# Mutations in a minibinder against an SRPBCC family protein

The binder covers a helical surface of its target, a bacterial SRPBCC family protein. The patch is rich in leucine, phenylalanine and other nonpolar residues, with lysines and a polar loop along its rim.

Target sequence: MKYSCNVEIEAPLKQVVALWKNEKHFAQWQDGFKSMEHLQGIPNTVGAKSRIKLNQGKREIVLIETILENNLPVEKSALYEHLHMSNTQTSRFEYIDDTHTRYISEVEYVKFNGFVPKLMSKLFPKLFKKQSQKWMNQFKVFAETSIK

Starting binder, 93 residues: SSAIMRLLKRLAKLIDNSKNLDEDVFFETFNRVFDKLFKFEEDVDKVLEEDANGDKDSEESEKLIRKLMKKLEKELEKELKEFESAVEAADRQ

Structure prediction before any mutation:
């Protein structure tokens, strides 16, 4: 399963990326964000691992993030591993003009651990895209409010 | 089962088409459906293991699996009705 989301942000690229990469802001635009704990490697370098905890409804979700590539301000890629499934995500930032930036997310689910996760991903593919787009829309609001 | 798959597909279509509903309601419904499917898989695996070990005959195992399928169908019907009600309430707002 593979999808792409995007949003146009009315703010300069360098400032958008600075807000996006700052983990102190994650709780302000990522609904349910609880914590990020560095586990291994130099943070945000290739191979670095972090534990992320999120709430999804009443359920806590634990992800292990592994950095695959960091070429910010252009793009950053990571692998996210969960008990039931794993995905890659590439976040890309494109210059539109001095006051507008395009934020793009490309997501690919690469592993399903069992029949039920695989069935659920086939039945509810748009739900995953909706969640990704929602977080991106929330970041747009956060960035445009913060950068004024 | 055809009935179980129809219920899951109806639920998925409602989730895909809903625009006014709080996203947490989507994920809570998704997670409950996931748990029910996972529980069903565990229960069926246990019945099949007992059959393979000779603890049950095949006719008894089939009867138990039909009971488990019927239970799952009822549980999914409840989830569908509750989600339909939540969508209708959100659309009235």
């Amino acid at each position: 399963m593979k999808y792409s989301c995007n949003v146009e942000i009315e703010a300069p690229l360098k400032q958008v990326v600075a807000l996006w990469k700052n983990e102190k802001h994650f709780a302000q635009w990522q609904d349910g964000f609880k914590s990020m704990e560095h586990l291994q490697g130099i943070p945000n370098t290739v191979g670095a691992k972090s534990r992320i905890k999120l709430n999804q409804g009443k359920r806590e979700i634990v992800l292990i993030e592994t950095i695959l590539e960091n070429n910010l301000p252009v793009e950053k890629s990571a692998l996210y591993e969960h008990l039931h499934m794993s995905n890659t995500q590439t976040s890309r930032f494109e210059y539109i003009d001095d006051t507008h930036t395009r934020y793009i997310s490309e997501v690919e689910y690469v592993k399903f651990n069992g029949f039920v996760p695989k069935l659920m991903s086939k039945l509810f593919p748009k739900l995953f895209k909706k969640q990704s787009q929602k977080w991106m829309n929330q970041f747009k609001v956060f960035a445009e409010t913060s950068i004024k | 089962s055809s009935a179980i798959m129809r219920l899951l597909k109806r639920l998925a279509k409602l989730i895909d088409n809903s625009k006014n509903l709080d996203e947490d309601v989507f994920f809570e419904t998704f997670n409950r459906v996931f748990d029910k499917l996972f529980k069903f898989e565990e229960d069926v695996d246990k019945v099949l293991e007992e059959d393979a070990n000779g603890d049950k005959d095949s006719e008894e195992s089939e009867k138990l699996i039909r009971k488990l399928m019927k239970k799952l169908e009822k549980e999914l019907e409840k989830e569908l009705k509750e989600f339909e009600s939540a969508v209708e309430a959100a659309d009235r707002q």

All structures and binding outcomes here come from computational prediction, not measurement.

At the start, binder helix 1 lies along target L119, L123 and F124. Helix 2 runs from target K134 across to V116 and also meets the target's Q56–R59 segment. Each candidate is made from the best design so far and compared with it. Residues belong to the binder unless marked as the target's.

1. Mutations: M5→A and L37→Y; predicted effect: strongly affinity-reducing. In the starting design, M5 rests on target L119, and L37 on target V116 and M120. The candidate cannot be placed reliably on the target, so its contacts are unknown. Alanine may give up useful packing, and tyrosine may be too bulky. The starting design stays.

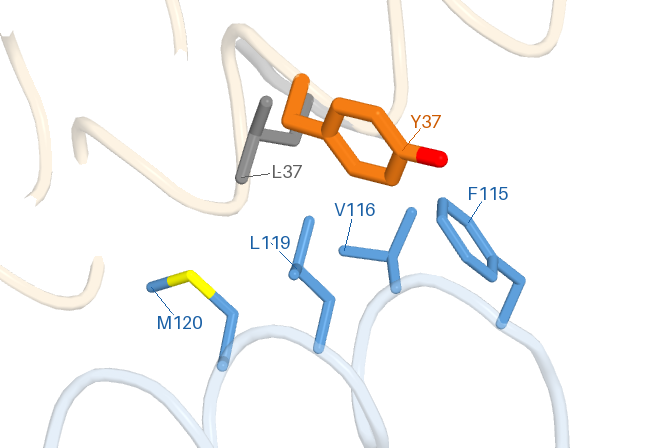
L37→Y laid onto the earlier pose near target V116, L119 and M120, with the old side chain gray, the new one orange and target residues blue. Only one of the repeated predictions is pictured each time, with dashes for its possible hydrogen bonds; the discussion ignores those that don't recur across predictions.

2. If the binder carries N31→Q and L37→K, it is predicted to bind much less strongly. N31 originally hydrogen-bonds to target Q56 and lies against target R59. Again no trustworthy pose emerges. One plausible cost is putting a charged lysine where leucine covers the nonpolar target V116 and M120. Both mutations are dropped.

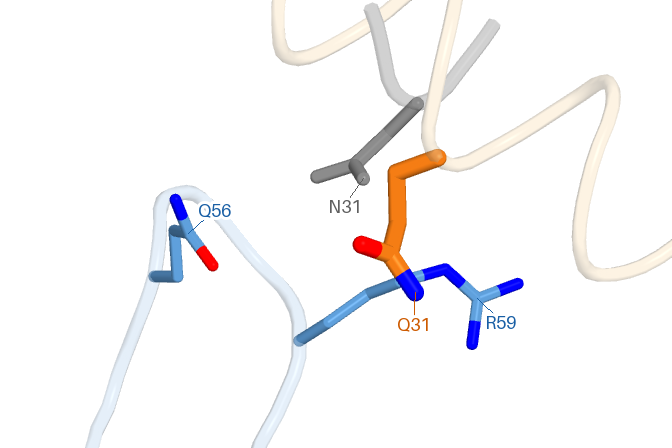
N31→Q with target Q56 and R59.

3. As a variant of the starting design, E23→L with E28→D is a much stronger predicted binder. Position 23 trades a salt bridge to target K134 for packing along target K130, Q131 and K134, whose side-chain carbons can accommodate a leucine. D28 keeps the contact with target G57, adds target K58 and hydrogen-bonds to its backbone. Nearby, D22 takes over the salt bridge, D24 meets target G57 and F27 reaches target F128. Either mutation could drive the gain, and both are carried forward.

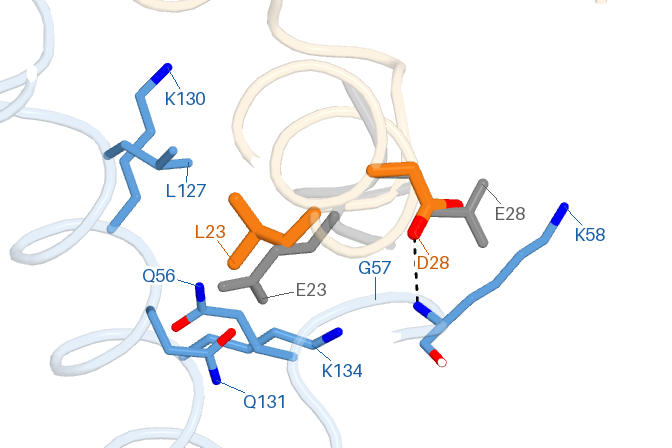
E23→L and E28→D with target G57, K58, K130, Q131 and K134.

4. For N31→Q with E41→Q, the computed consequence for complex formation is no real difference. Q31 keeps the hydrogen bond to the backbone of target Q56 and adds one to its side chain, while Q41 touches target V116 as glutamate does. Neither is kept. This tolerance points to L37→K as the likelier problem in candidate 2, although the background differs.

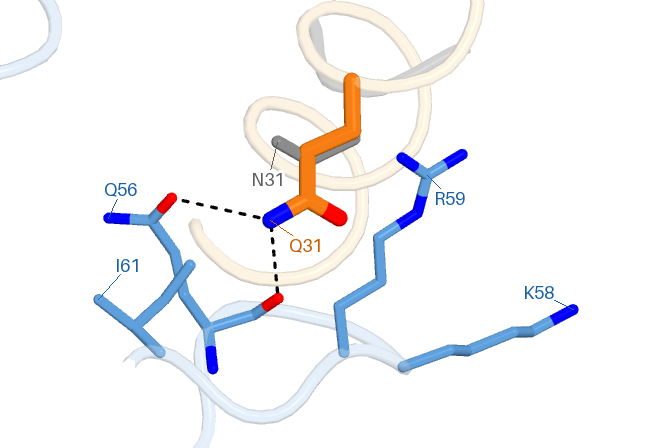
N31→Q with target Q56, K58, R59 and I61.

5. Together, F30→Y and F38→L render the binder stickier toward the target in the model. Y30 occupies the same site as phenylalanine, among target M120, F124, L127 and F128. F38 only grazes target H84 and V116, whereas L38 settles against that valine, which suggests a better fit for the smaller side chain. The effects are not separated, and both mutations are kept.

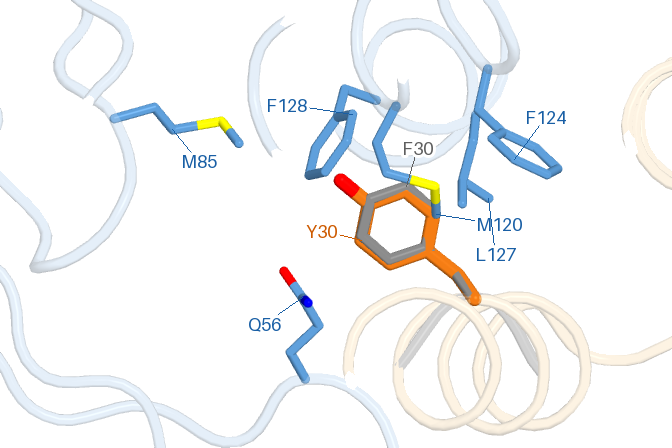
F30→Y with target M120, F124, L127 and F128.

6. Mutations: F27→I and F34→M; predicted effect: affinity-reducing. I27 still touches target Q56 but loses target L127, F128 and Q131. M34 loses target M85 and V116, and a hydrogen bond from N31 to target Q56 also goes. The broad aromatic rings appear to span surface that these replacements cannot cover, and both phenylalanines stay.

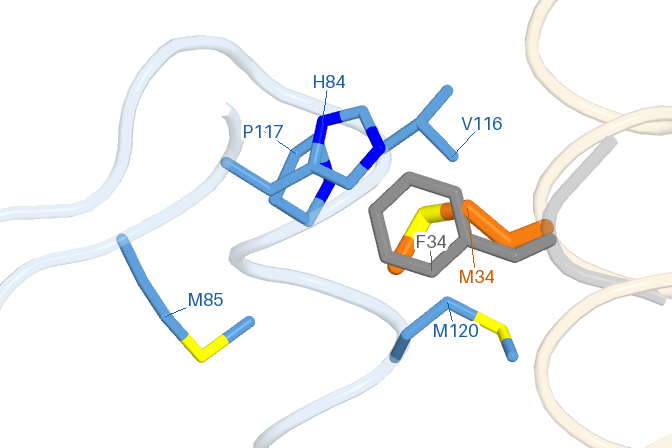
F34→M with target H84, M85, V116, P117 and M120.

7. With K9→R and L11→D, the binder is expected to bind less strongly. Position 9 only brushes target L123 with either side chain. D11 remains against target F124, now presenting a carboxylate to a nonpolar ring. That mismatch may outweigh a new contact between I15 and target L127. The candidate is set aside.

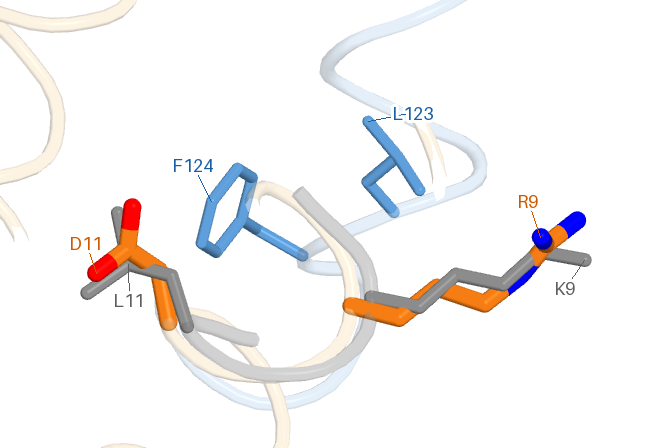
L11→D and K9→R with target L123 and F124.

8. Relative to the best design so far, I15→K with D35→W is a much weaker predicted binder. I15 lies on target F124 and makes a backbone hydrogen bond to target K130, whereas K15 brings a like charge close to that lysine. W35 touches target R59 but cannot keep the salt bridge. D16 also loses its hold on target K126 and K130, and D24 replaces D22 as the partner of target K134 while sitting near the acidic target D31. Poorer charge pairing probably contributes, and neither mutation is kept.

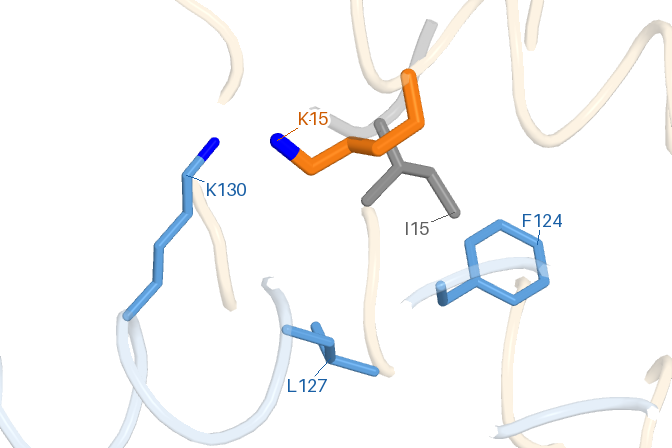
I15→K with target F124, L127 and K130.

9. For A12→V with F26→N, the modelled consequence for binding is a gain. Alanine reaches only target F124, while the larger valine also covers target L123, plausibly filling a gap. N26 touches target L127 as phenylalanine does, so the contacts say little about its role. Both mutations are carried forward, even though L11 loses target F124 and I15 loses its backbone hydrogen bond to target K130.

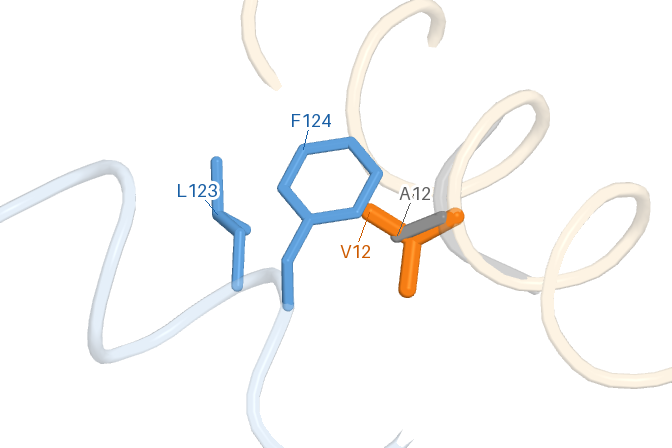
A12→V with target L123 and F124.

10. N26→F and F34→H leave the binder less sticky, according to the prediction. The restored F26 still meets target L127, H34 keeps target H84, V116, P117 and M120, and I15 regains its backbone hydrogen bond. The contacts do not explain the loss. Histidine may be too polar for its site, or the reversal may undo part of the previous gain. N26 and F34 stay.

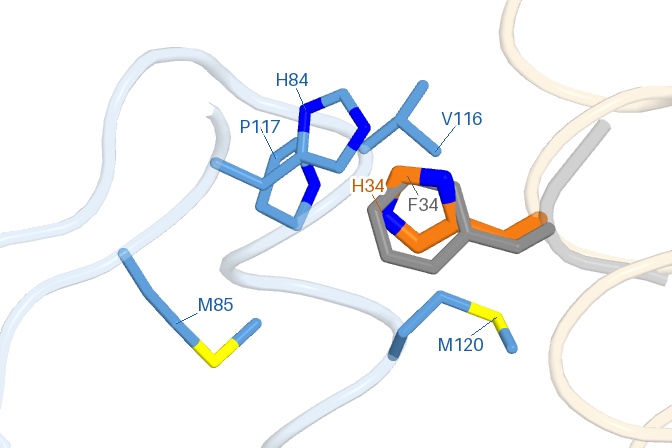
F34→H with target H84, V116, P117 and M120.

11. Mutations: D16→L and S18→L; predicted effect: strongly affinity-reducing. L16 loses both the packing on target K126 and the backbone hydrogen bond to target K130. Loop position 18 goes from skimming target K130 to skimming target F124. The binder shifts, bringing I15 and V25 into new contacts but pulling M5 off target L119, and L8 and V12 off target L123. The original polar pair may help hold helix 1 in register, and it is retained.

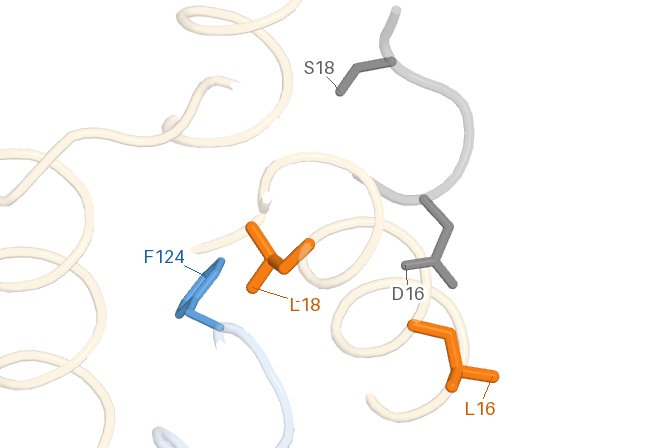
D16→L and S18→L with target F124, the old binder laid onto the new pose.

12. If D28→E and N31→L are introduced, the binder is predicted to bind less strongly. E28 touches target G57 but loses the hydrogen bond to the backbone of target K58, and D24 leaves target G57. L31 lies against target Q56 and R59 and bonds to the latter through its backbone, but it cannot reproduce asparagine's hydrogen bonds to the glutamine. Those lost polar contacts are a likely cost. Neither mutation is adopted.

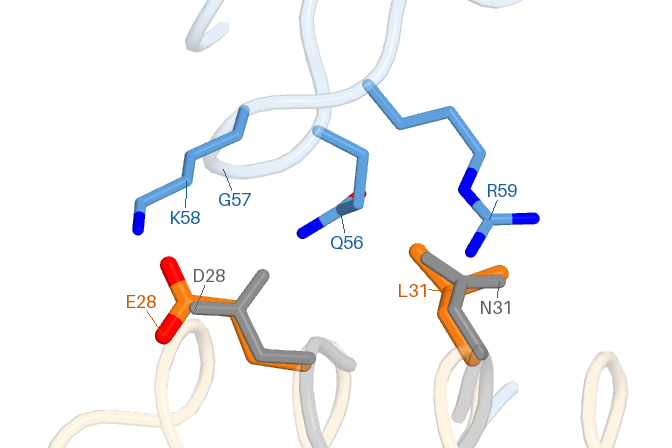
N31→L and D28→E with target Q56, G57, K58 and R59.

13. As a variant of the best design so far, V12→Y with L37→V is a far weaker binder in the model. Y12 adds target P125 to its contacts, M5 reaches target L123, and D16 gains salt bridges to target K126 and K130. The shorter V37 keeps target V116 but loses target M120. That gap, or the difficulty of fitting tyrosine at position 12, may outweigh the additions. The candidate is discarded.

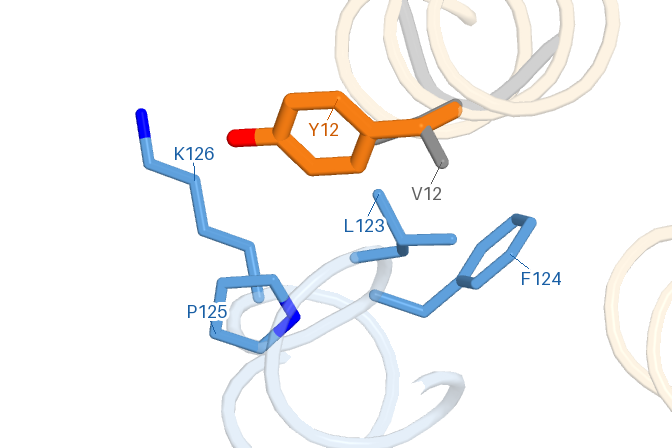
V12→Y with target L123, F124, P125 and K126.

14. Y30→F and L37→M make essentially no difference to predicted complex formation. F30 contacts the same target residues as tyrosine, suggesting that the hydroxyl matters little. M37 keeps target V116 and loses target M120, so losing that contact seems insufficient to explain candidate 13. Y30 and L37 remain.

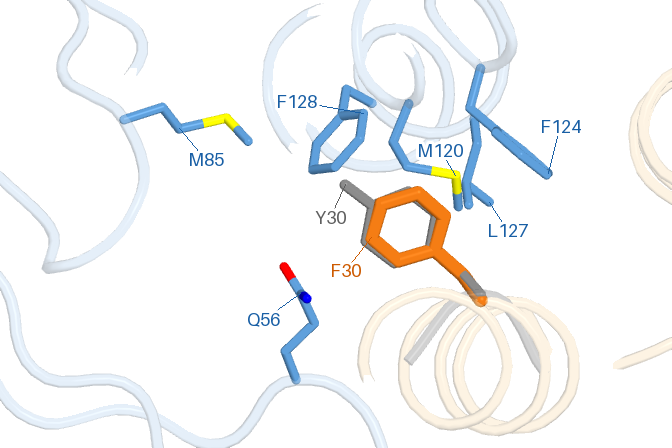
Y30→F with target M120, F124, L127 and F128.

15. N31→H and E49→A render the binder about as sticky as before in the model. H31 gives up the bond to the backbone of target Q56 but still hydrogen-bonds to that residue and rests on target R59. D24 gains a hydrogen bond to the backbone of target G57, perhaps compensating. Position 49 has no lasting target contact in either form. The best design so far is unchanged.

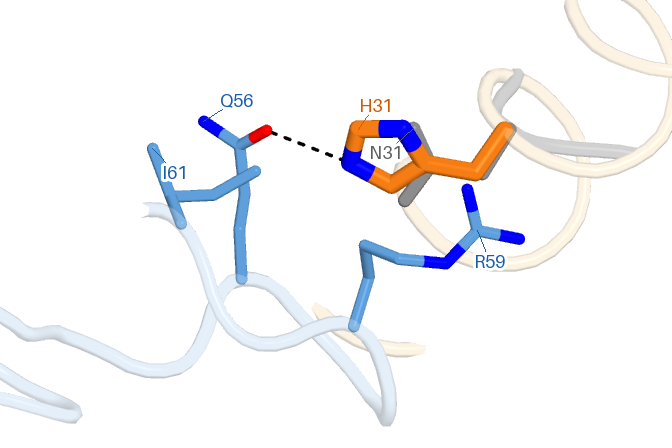
N31→H with target Q56, R59 and I61.

16. Mutations: N17→I and L38→V; predicted effect: affinity-reducing. Position 17 loses a glancing contact with target K130, and V38 still meets target V116. These small changes do not readily explain the result, although both new residues are β-branched and valine suits a helix less well than leucine. Neither is kept.

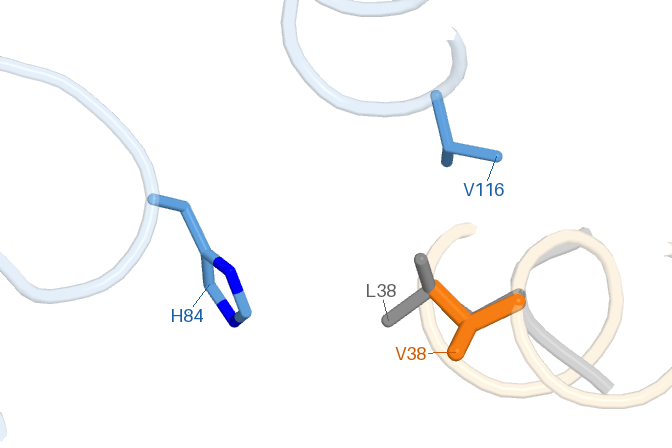
L38→V with target H84 and V116.

17. Given Y30→I and L37→V, the binder is expected to bind much less strongly. I30 retains target F124 and L127 but no longer reaches target M120 or F128. V37 and the unchanged V33 also lose target M120. Shortening both side chains leaves that methionine much less covered, which probably loosens the nonpolar center of the interface. Both mutations are dropped.

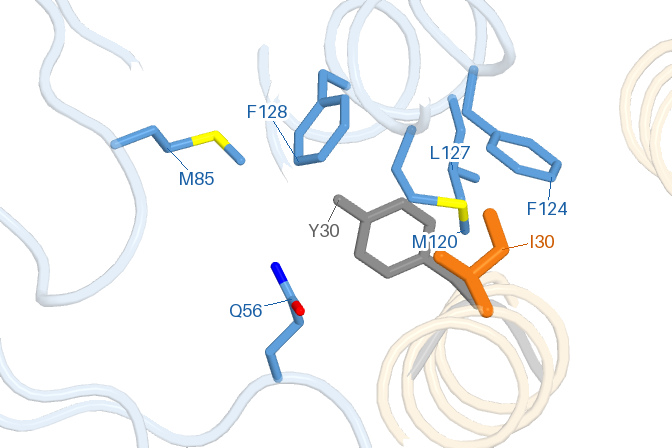
Y30→I with target M120, F124, L127 and F128.

18. Compared with the best design so far, I15→L with E41→P is a weaker predicted binder. L15 lies on target F124 just as isoleucine does. P41 loses target V116, and L37 slips off target M120. Proline lacks the backbone NH needed for helical hydrogen bonding, so it may distort this part of helix 2. The candidate is not kept.

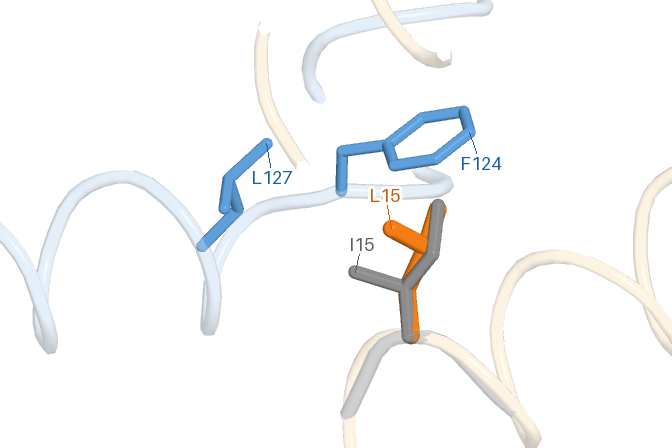
I15→L with target F124 and L127.

## The best design

Candidate 9 is the best overall, carrying A12→V, E23→L, F26→N, E28→D, F30→Y and F38→L. It is predicted to bind far more strongly than the starting design, and its interface is modelled with confidence.

Final sequence: SSAIMRLLKRLVKLIDNSKNLDLDVNFDTYNRVFDKLLKFEEDVDKVLEEDANGDKDSEESEKLIRKLMKKLEKELEKELKEFESAVEAADRQ

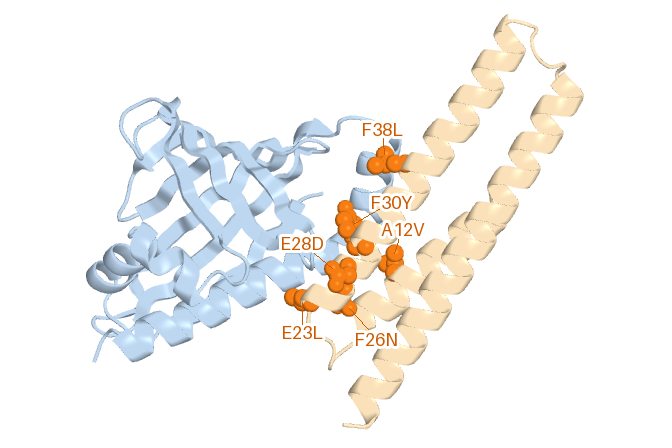
The whole final complex, with the target pale blue, the binder pale orange and side chains that differ from the start as orange spheres.

## What this target wants from a binder

Because the mutations come in pairs, preferences at single positions are inferences. The predictions favor a nonpolar face on helix 2 that covers target V116, M120, F124, L127 and F128. That means phenylalanine at 27 and 34, tyrosine or phenylalanine at 30, leucine or methionine at 37, and leucine at 38, supported by V33. On helix 1, they favor moderately sized nonpolar residues, with M5, L8, V12 and I15 along target L119, L123 and F124.

At the rim, the favored design places leucine at 23 against target K130, Q131 and K134, and otherwise relies largely on polar residues. Aspartates at 16, 28 and 35 face target K126 and K130, the backbone of target K58, and target R59, respectively. Position 31 does best with a side chain that can hydrogen-bond to target Q56, whether asparagine, glutamine or histidine.

The predictions disfavor candidates with charge at 11, 15 or 37, tyrosine at 12 or 37, valine at 37 or 38, leucines at 16 and 18, or proline at 41. They also favor keeping the six-membered rings at 27, 30 and 34 over the smaller replacements tried.